Designing a minibinder against a bacterial HEPN domain protein

A leucine on one of the target's helices, flanked by charged side chains on one side and a threonine-rich loop on the other, marked the site on this bacterial HEPN domain-containing protein. The binder was a helical minibinder of 87 residues. All structures were computed, and every change in binding reflected a prediction of the interface, not a measurement.

Target sequence: MTSEQEALIAKAERSLAAAKTLHAEKHPDFAISRLYYAMFYLAEALLLGDGLTFSRHSAVIAAFGKHFAKTARLPAEYHLFLREAQDMRNLGDYDTGATLTEADSAEQLRRADDFLQVAQRFLDDMSKR

Starting binder: SSEERRRRLRRRIEALSREFARAYAAKKRIEAQLGEAELQKNERYQALKVQLRDVFLAIRRVYYALGETAPSFEDLEEMAERVLRRQ

Backbone model:
């Protein structure tokens, strides 16, 4: 991994850690926002391995789907997880209060943690000769 | 076949959209009857909010499977509001 990819993984790890705290404090909407960013940084780190960067969130998410999910380089579910994390973050910004539950942030935590492990394994494998 | 799969997915969208509209209408009826403090305590109202969220996510999954741009939550609310006003 490059130092820039390592920095993105570190940001994902910090975002995941913050989300665990927010979830434990019963702030599922805040936790879900951090979990979206955790997954987003993972997608950026993976795309950077292909030499790709983008300034817009929508472009990052679309490129991740194109280059990793459609090609089966990663299981297609991680693109769905990222899209649903974005949808849930946007729903929280819409602010219906009781719409985002502790069960929601628990599932998003599980998904983000799974994605971190898969992304780290993929990037480690690419670093080997 | 690919065309049969696409037709099934579109029928699924139609069914989910009807469910969204029904839940939206039920939610609006409760909003017309209760003040904000009572809404927060109303179990049916809170369940309808979760149902709308779940149906929204299900609709988006079908659009993703079709490779098509999925509607936002606000788009679905506008569509459901139009249905409600026709009644």
């Amino acid at each position: 991994m490059t130092s820039e990819q390592e920095a993105l993984i570190a940001k994902a790890e910090r975002s995941l850690a913050a989300a665990k705290t927010l979830h434990a404090e019963k702030h599922p909407d805040f936790a879900i926002s951090r979990l979206y960013y955790a997954m987003f940084y993972l997608a950026e780190a993976l795309l950077l391995g292909d030499g790709l960067t983008f300034s817009r969130h929508s472009a990052v998410i679309a490129a991740f789907g194109k280059h990793f999910a459609k090609t089966a380089r990663l299981p297609a579910e991680y693109h769905l997880f990222l899209r649903e994390a974005q949808d849930m973050r946007n729903l929280g910004d819409y602010d219906t209060g009781a719409t985002l539950t502790e069960a929601d942030s628990a599932e998003q935590l599980r998904r983000a943690d799974d994605f971190l492990q898969v992304a780290q394994r993929f990037l480690d494998d690419m670093s080997k000769r | 076949s690919s065309e049969e799969r696409r037709r099934r997915l579109r029928r699924r969208i139609e069914a989910l959209s009807r469910e969204f509209a029904r839940a939206y209408a039920a939610k609006k009826r409760i909003e017309a009857q209760l003040g904000e403090a009572e809404l927060q305590k109303n179990e049916r109202y809170q369940a309808l909010k979760v149902q709308l969220r779940d149906v929204f996510l299900a609709i988006r999954r079908v659009y993703y499977a079709l490779g098509e741009t999925a509607p936002s939550f606000e788009d679905l609310e506008e569509m459901a509001e139009r249905v409600l006003r026709r009644q």

The starting design, which served as the first running best, faced the target with its third and fourth helices. On helix 3, Arg53, Arg60 and Arg61 formed salt bridges with the target's Asp104, Asp87 and Glu84, respectively. On helix 4, Phe73 lay against the target's Leu91. Below, every replacement is in the binder, and its contact partners are in the target.

Step 1. Changing arginine 60 to lysine ranked worse than the running best and was dropped. The arginine had rested against Asp87 in a salt bridge, whereas the variant could not be placed reliably on the target. The charge was unchanged, so arginine's reach or broad hydrogen-bonding tip may have mattered.

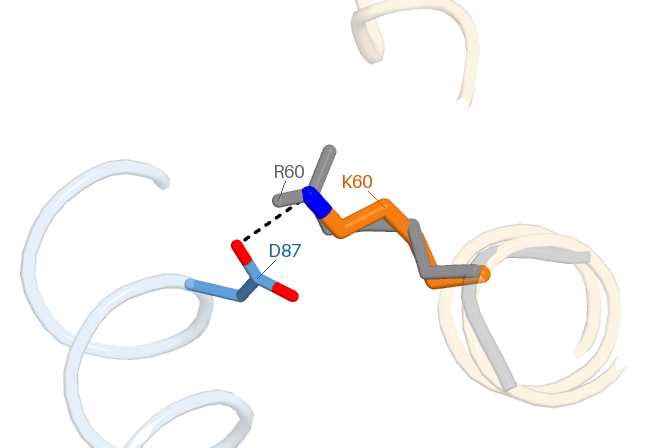
Arginine 60 to lysine near Asp87, with the old side chain gray, the new one orange and target residues blue. These views use one predicted model apiece and draw its polar contacts as dashes; only those that persist from model to model count as bonds in the text.

Step 2. Replacing glutamate 81 with alanine raised predicted affinity, giving a new running best. Neither side chain, on helix 4, touched the target consistently. Elsewhere, Lys49 gained contact with Ala98 and Glu74 left Tyr94, but these shifts did not clearly explain the improvement.

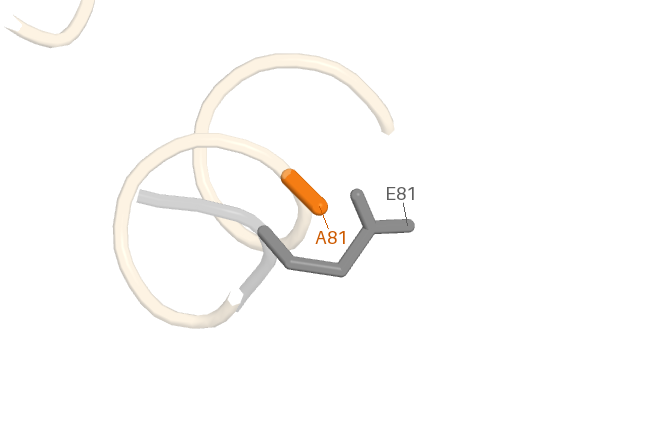
Glutamate 81 to alanine, with no target residue near enough to draw.

Step 3. Arginine 53 to lysine ranked far better and was carried forward. Arginine had lain against Leu91 and Ala98. Lysine kept Leu91 and the Asp104 salt bridge while fitting against Thr99, Leu100 and Asp104 itself. The binder's Lys49 also gained a backbone-to-backbone hydrogen bond with Thr99, and its Val50 met Thr101. The slimmer cation probably let helix 3 settle against the loop.

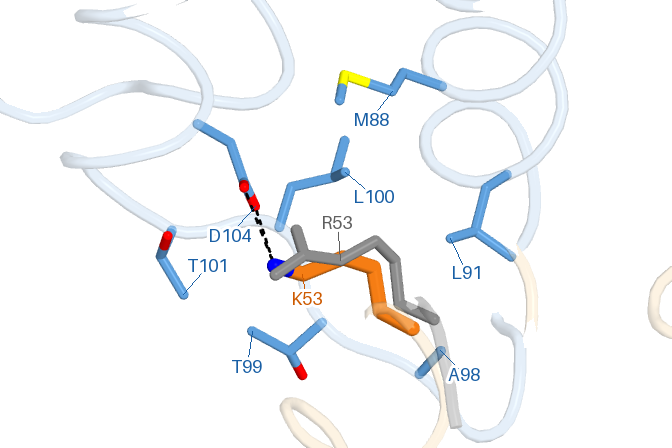
Arginine 53 to lysine among Leu91, Thr99, Leu100 and Asp104.

Step 4. Together, leucine 52 to isoleucine and tyrosine 64 to glutamate were expected to hurt greatly, and were discarded. Position 52 only grazed the loop either way. Tyr64 had lain against Leu80 and Arg83 and hydrogen-bonded to Asp87; glutamate offered just a salt bridge with Arg83. Losing the ring was the likelier cause, though it was not tested alone.

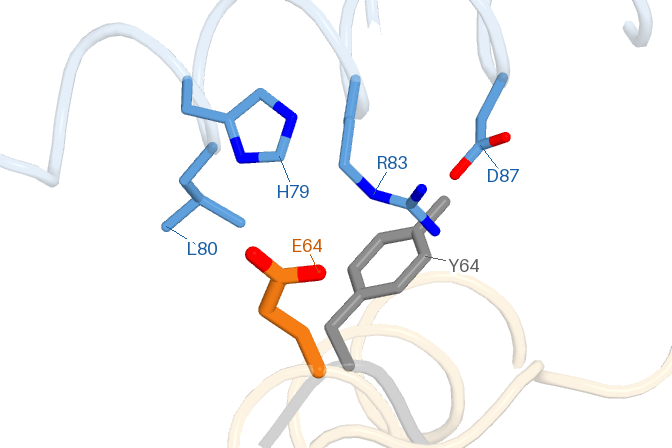
Tyrosine 64 to glutamate near Leu80, Arg83 and Asp87.

Step 5. With phenylalanine 56 to histidine and phenylalanine 73 to threonine, predicted affinity was far lower, so the running best stood. Both rings had covered Leu91, and Phe73 had also reached Gly97 and Ala98. The smaller, more polar side chains hardly met Leu91, and Lys49 lost its backbone bond to Thr99. Poorer burial of the leucine plausibly contributed.

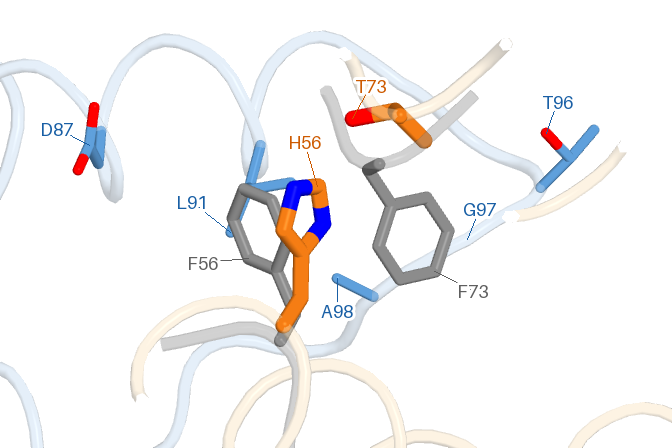
Phenylalanine 56 to histidine and phenylalanine 73 to threonine around Leu91, Gly97 and Ala98.

Step 6. Phenylalanine 56 to tyrosine ranked about the same and was not adopted. The ring stayed on Leu91, adding contact with Asp87 and a hydrogen bond to its backbone. That bond may only have repaid the cost of taking a hydroxyl out of water.

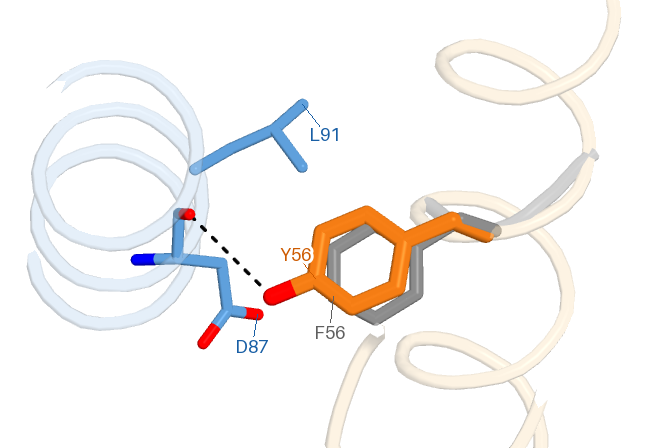
Phenylalanine 56 to tyrosine beside Asp87 and Leu91.

Step 7. The pairing of serine 2 to glutamate with glutamate 74 to arginine ranked better, and both entered the running best. Position 2, on helix 1, made no lasting target contact in either form. Glu74 had made none either, while arginine brushed Asp95. Reversing the charge near that acid may have helped, but neither replacement could be credited alone.

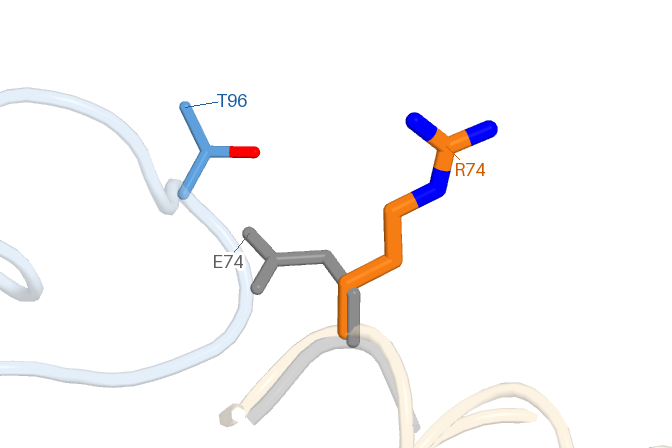
Glutamate 74 to arginine near Thr96.

Step 8. Predicted affinity fell sharply with phenylalanine 56 to methionine, which was rejected. Methionine scarcely reached Leu91, where the ring had sat firmly. The binder's helix 4 picked up contacts with Tyr94, while its Lys27 and Lys49 lost hydrogen bonds to the loop backbone. A flexible hydrophobic chain apparently could not stand in for a flat six-membered ring.

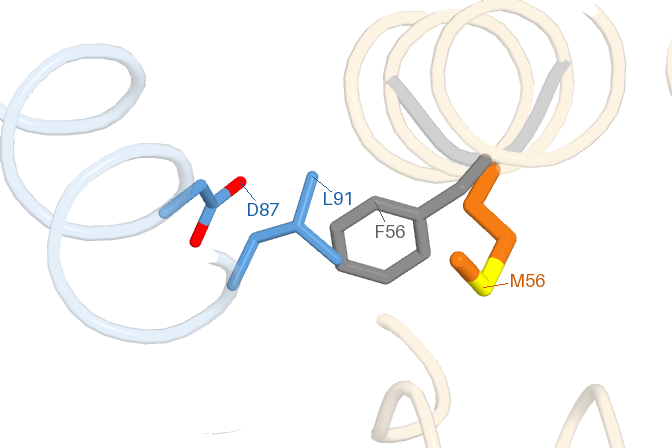
Phenylalanine 56 to methionine beside Asp87 and Leu91.

Step 9. Lysine 49 to arginine left predicted affinity essentially unchanged, and lysine stayed. Both side chains, on helix 3, ran along Gly97 and Ala98, and both residues bonded to the backbones of Thr96 and Thr99. Arginine added hydrogen bonds to Ala98 and Thr99 without evident benefit, suggesting that either long cation sufficed.

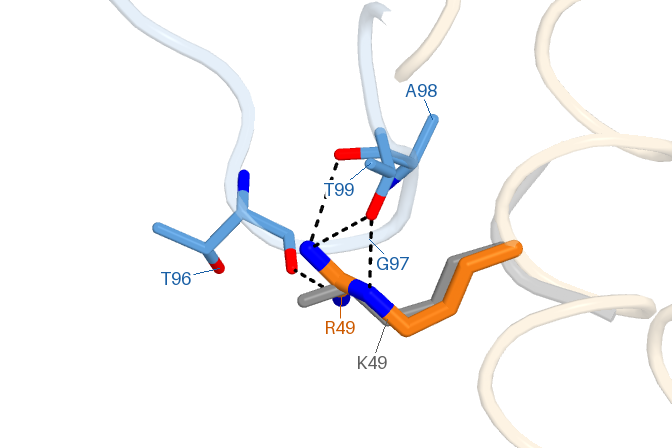
Lysine 49 to arginine along the loop from Thr96 to Thr99.

Step 10. Combining lysine 53 to alanine with tyrosine 64 to valine ranked far worse and was set aside. No dependable binding arrangement emerged. The short side chains could presumably supply neither lysine's salt bridge with Asp104 nor tyrosine's hydrogen bond to Asp87, but their separate costs were unknown.

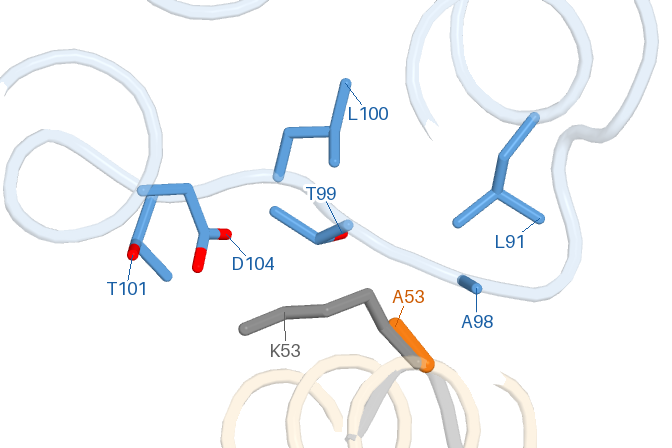
Lysine 53 to alanine near Leu91, Leu100 and Asp104, with the variant overlaid on the earlier pose.

Step 11. Valine 50 to threonine, made alongside phenylalanine 56 to methionine, was expected to hurt badly; neither was kept. Valine's contacts with Thr99 and Thr101 disappeared, and methionine again only skimmed Leu91. Since methionine alone had caused a large drop in step 8, the threonine's effect remained unclear.

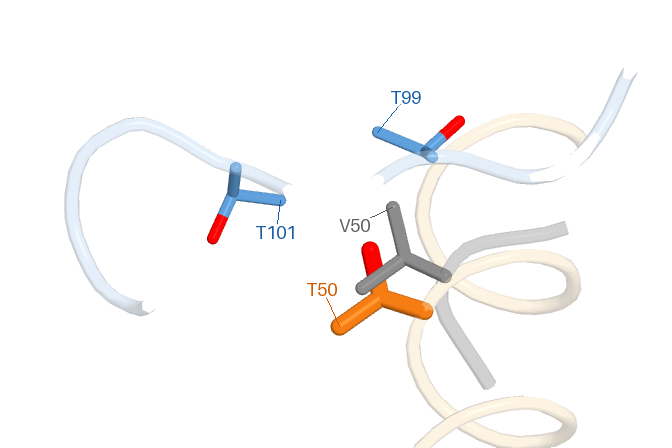
Valine 50 to threonine beside Thr99 and Thr101.

Step 12. Lysine 49 to isoleucine plus lysine 53 to leucine gave much lower predicted affinity, leaving the running best in place. The binder's position became uncertain. The lysines had bonded to the Thr96 backbone and to Asp104, which hydrocarbon side chains cannot do, so nonpolar packing alone seemed insufficient.

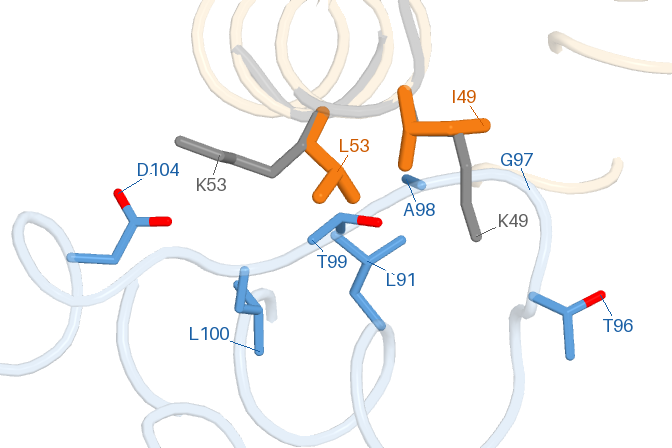
Lysine 49 to isoleucine and lysine 53 to leucine near Thr96, Thr99 and Asp104, overlaid on the earlier pose.

Step 13. On its own, lysine 49 to glutamine ranked worse and was not retained. Glutamine preserved the backbone pairing with Thr99 and the contacts with Gly97 and Ala98, but lost the hydrogen bond to Thr96. Lysine and arginine had both made that bond, so length or positive charge probably counted.

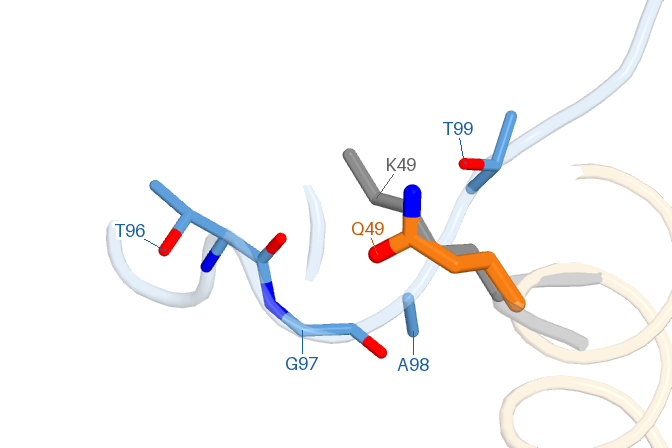
Lysine 49 to glutamine along Thr96, Gly97, Ala98 and Thr99.

Step 14. A large fall in predicted affinity followed phenylalanine 73 to aspartate, and phenylalanine remained. The ring had spanned Leu91, Asp95, Gly97 and Ala98; aspartate made only glancing contact with Leu91. The binder's Lys27 and Lys49 also lost hydrogen bonds to the loop. As with threonine earlier, a small polar group likely left this space unfilled.

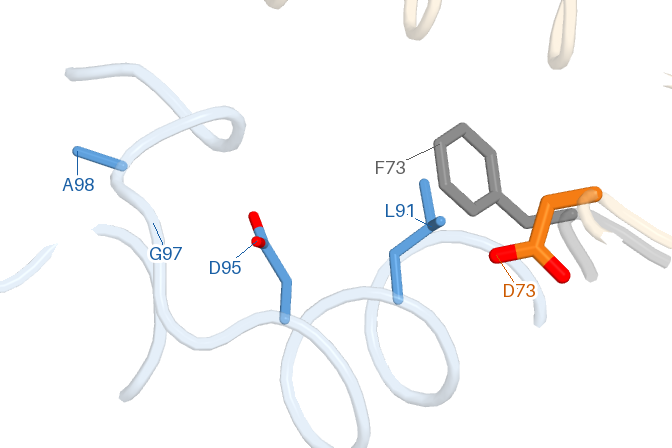
Phenylalanine 73 to aspartate among Leu91, Asp95, Gly97 and Ala98.

Step 15. Lysine 53 to asparagine ranked far worse and was abandoned. The complex could no longer be modelled with confidence. Short and neutral, asparagine presumably could not run past Leu91 and Leu100 to pair with Asp104. Every uncharged residue tried here had left the pose uncertain, and this step showed it for a single replacement.

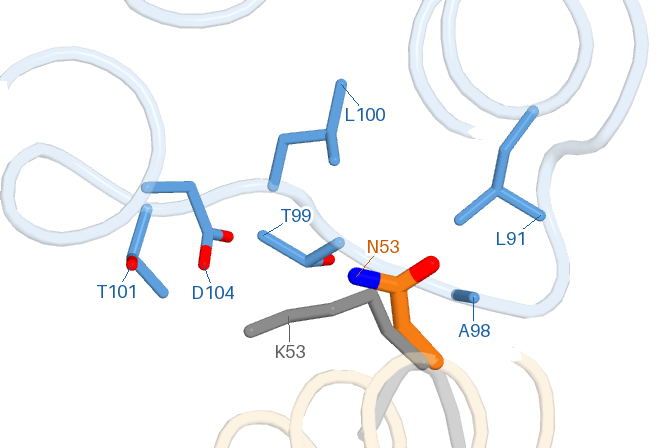
Lysine 53 to asparagine near Leu91, Leu100 and Asp104, superimposed on the earlier pose.

Step 16. Arginine 60 to glycine with arginine 61 to isoleucine was expected to hurt severely, so both arginines stayed. The salt bridges to Asp87 and Glu84 vanished, although isoleucine still touched Glu84, and the binder's Tyr64 lost its bond to Asp87. Glycine may also have loosened the helix; these effects could not be separated.

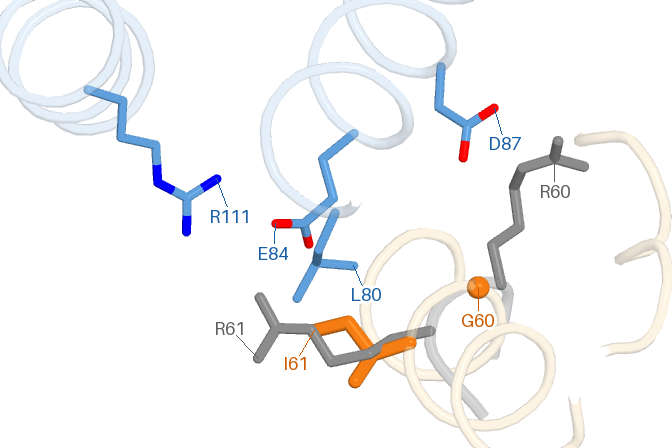
Arginine 60 to glycine and arginine 61 to isoleucine facing Leu80, Glu84 and Asp87.

Step 17. Arginine 61 to tyrosine and tyrosine 64 to tryptophan together ranked far worse and were not kept. No trustworthy pose was found. Tyrosine could not reproduce arginine's salt bridge with Glu84, and the bulkier tryptophan may have fitted poorly by Arg83 and Asp87. Either might have been responsible.

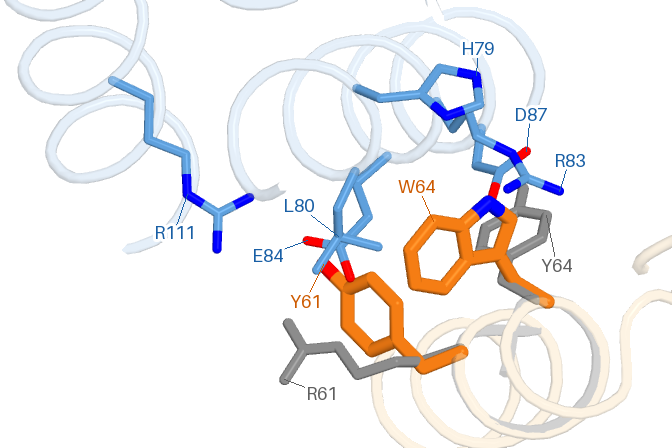
Arginine 61 to tyrosine and tyrosine 64 to tryptophan near Arg83, Glu84 and Asp87, overlaid on the earlier pose.

The best design overall came from step 7. It carried serine 2 to glutamate, arginine 53 to lysine, glutamate 74 to arginine and glutamate 81 to alanine. It ranked far better than the start, and its interface was predicted with confidence.

Final binder: SEEERRRRLRRRIEALSREFARAYAAKKRIEAQLGEAELQKNERYQALKVQLKDVFLAIRRVYYALGETAPSFRDLEEMAARVLRRQ

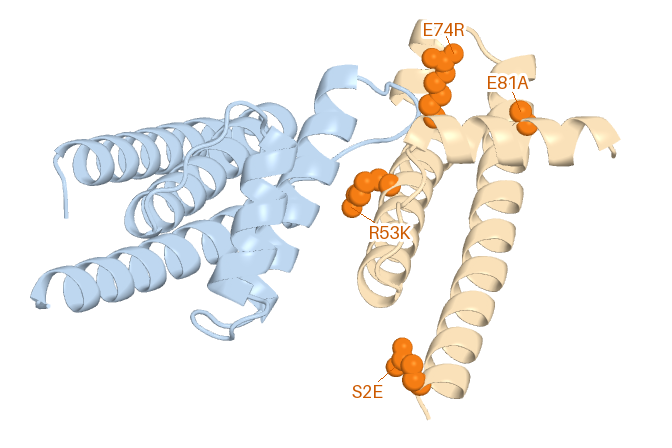
The final complex, with the target pale blue, the binder pale orange and the changed side chains as orange spheres.

The predictions favored an aromatic cover for the target's Leu91, surrounded by long, positively charged side chains. On the binder, this meant phenylalanine or tyrosine at 56 and phenylalanine at 73. Position 53 did best with lysine, which lay along the loop and paired with the target's Asp104. Position 49 took lysine or arginine to engage the loop backbone. Arginine was preferred at 60, opposite the target's Asp87. Val50, Arg61 and Tyr64 also seemed worth keeping, though they were only replaced in combinations.

The predictions argued against methionine at 56, small polar residues at 73, uncharged residues at 49 or 53, and treating lysine and arginine as interchangeable at 53 or 60. Added hydrogen bonds did not by themselves raise predicted affinity; side chains that fitted the surface while meeting its charges fared best.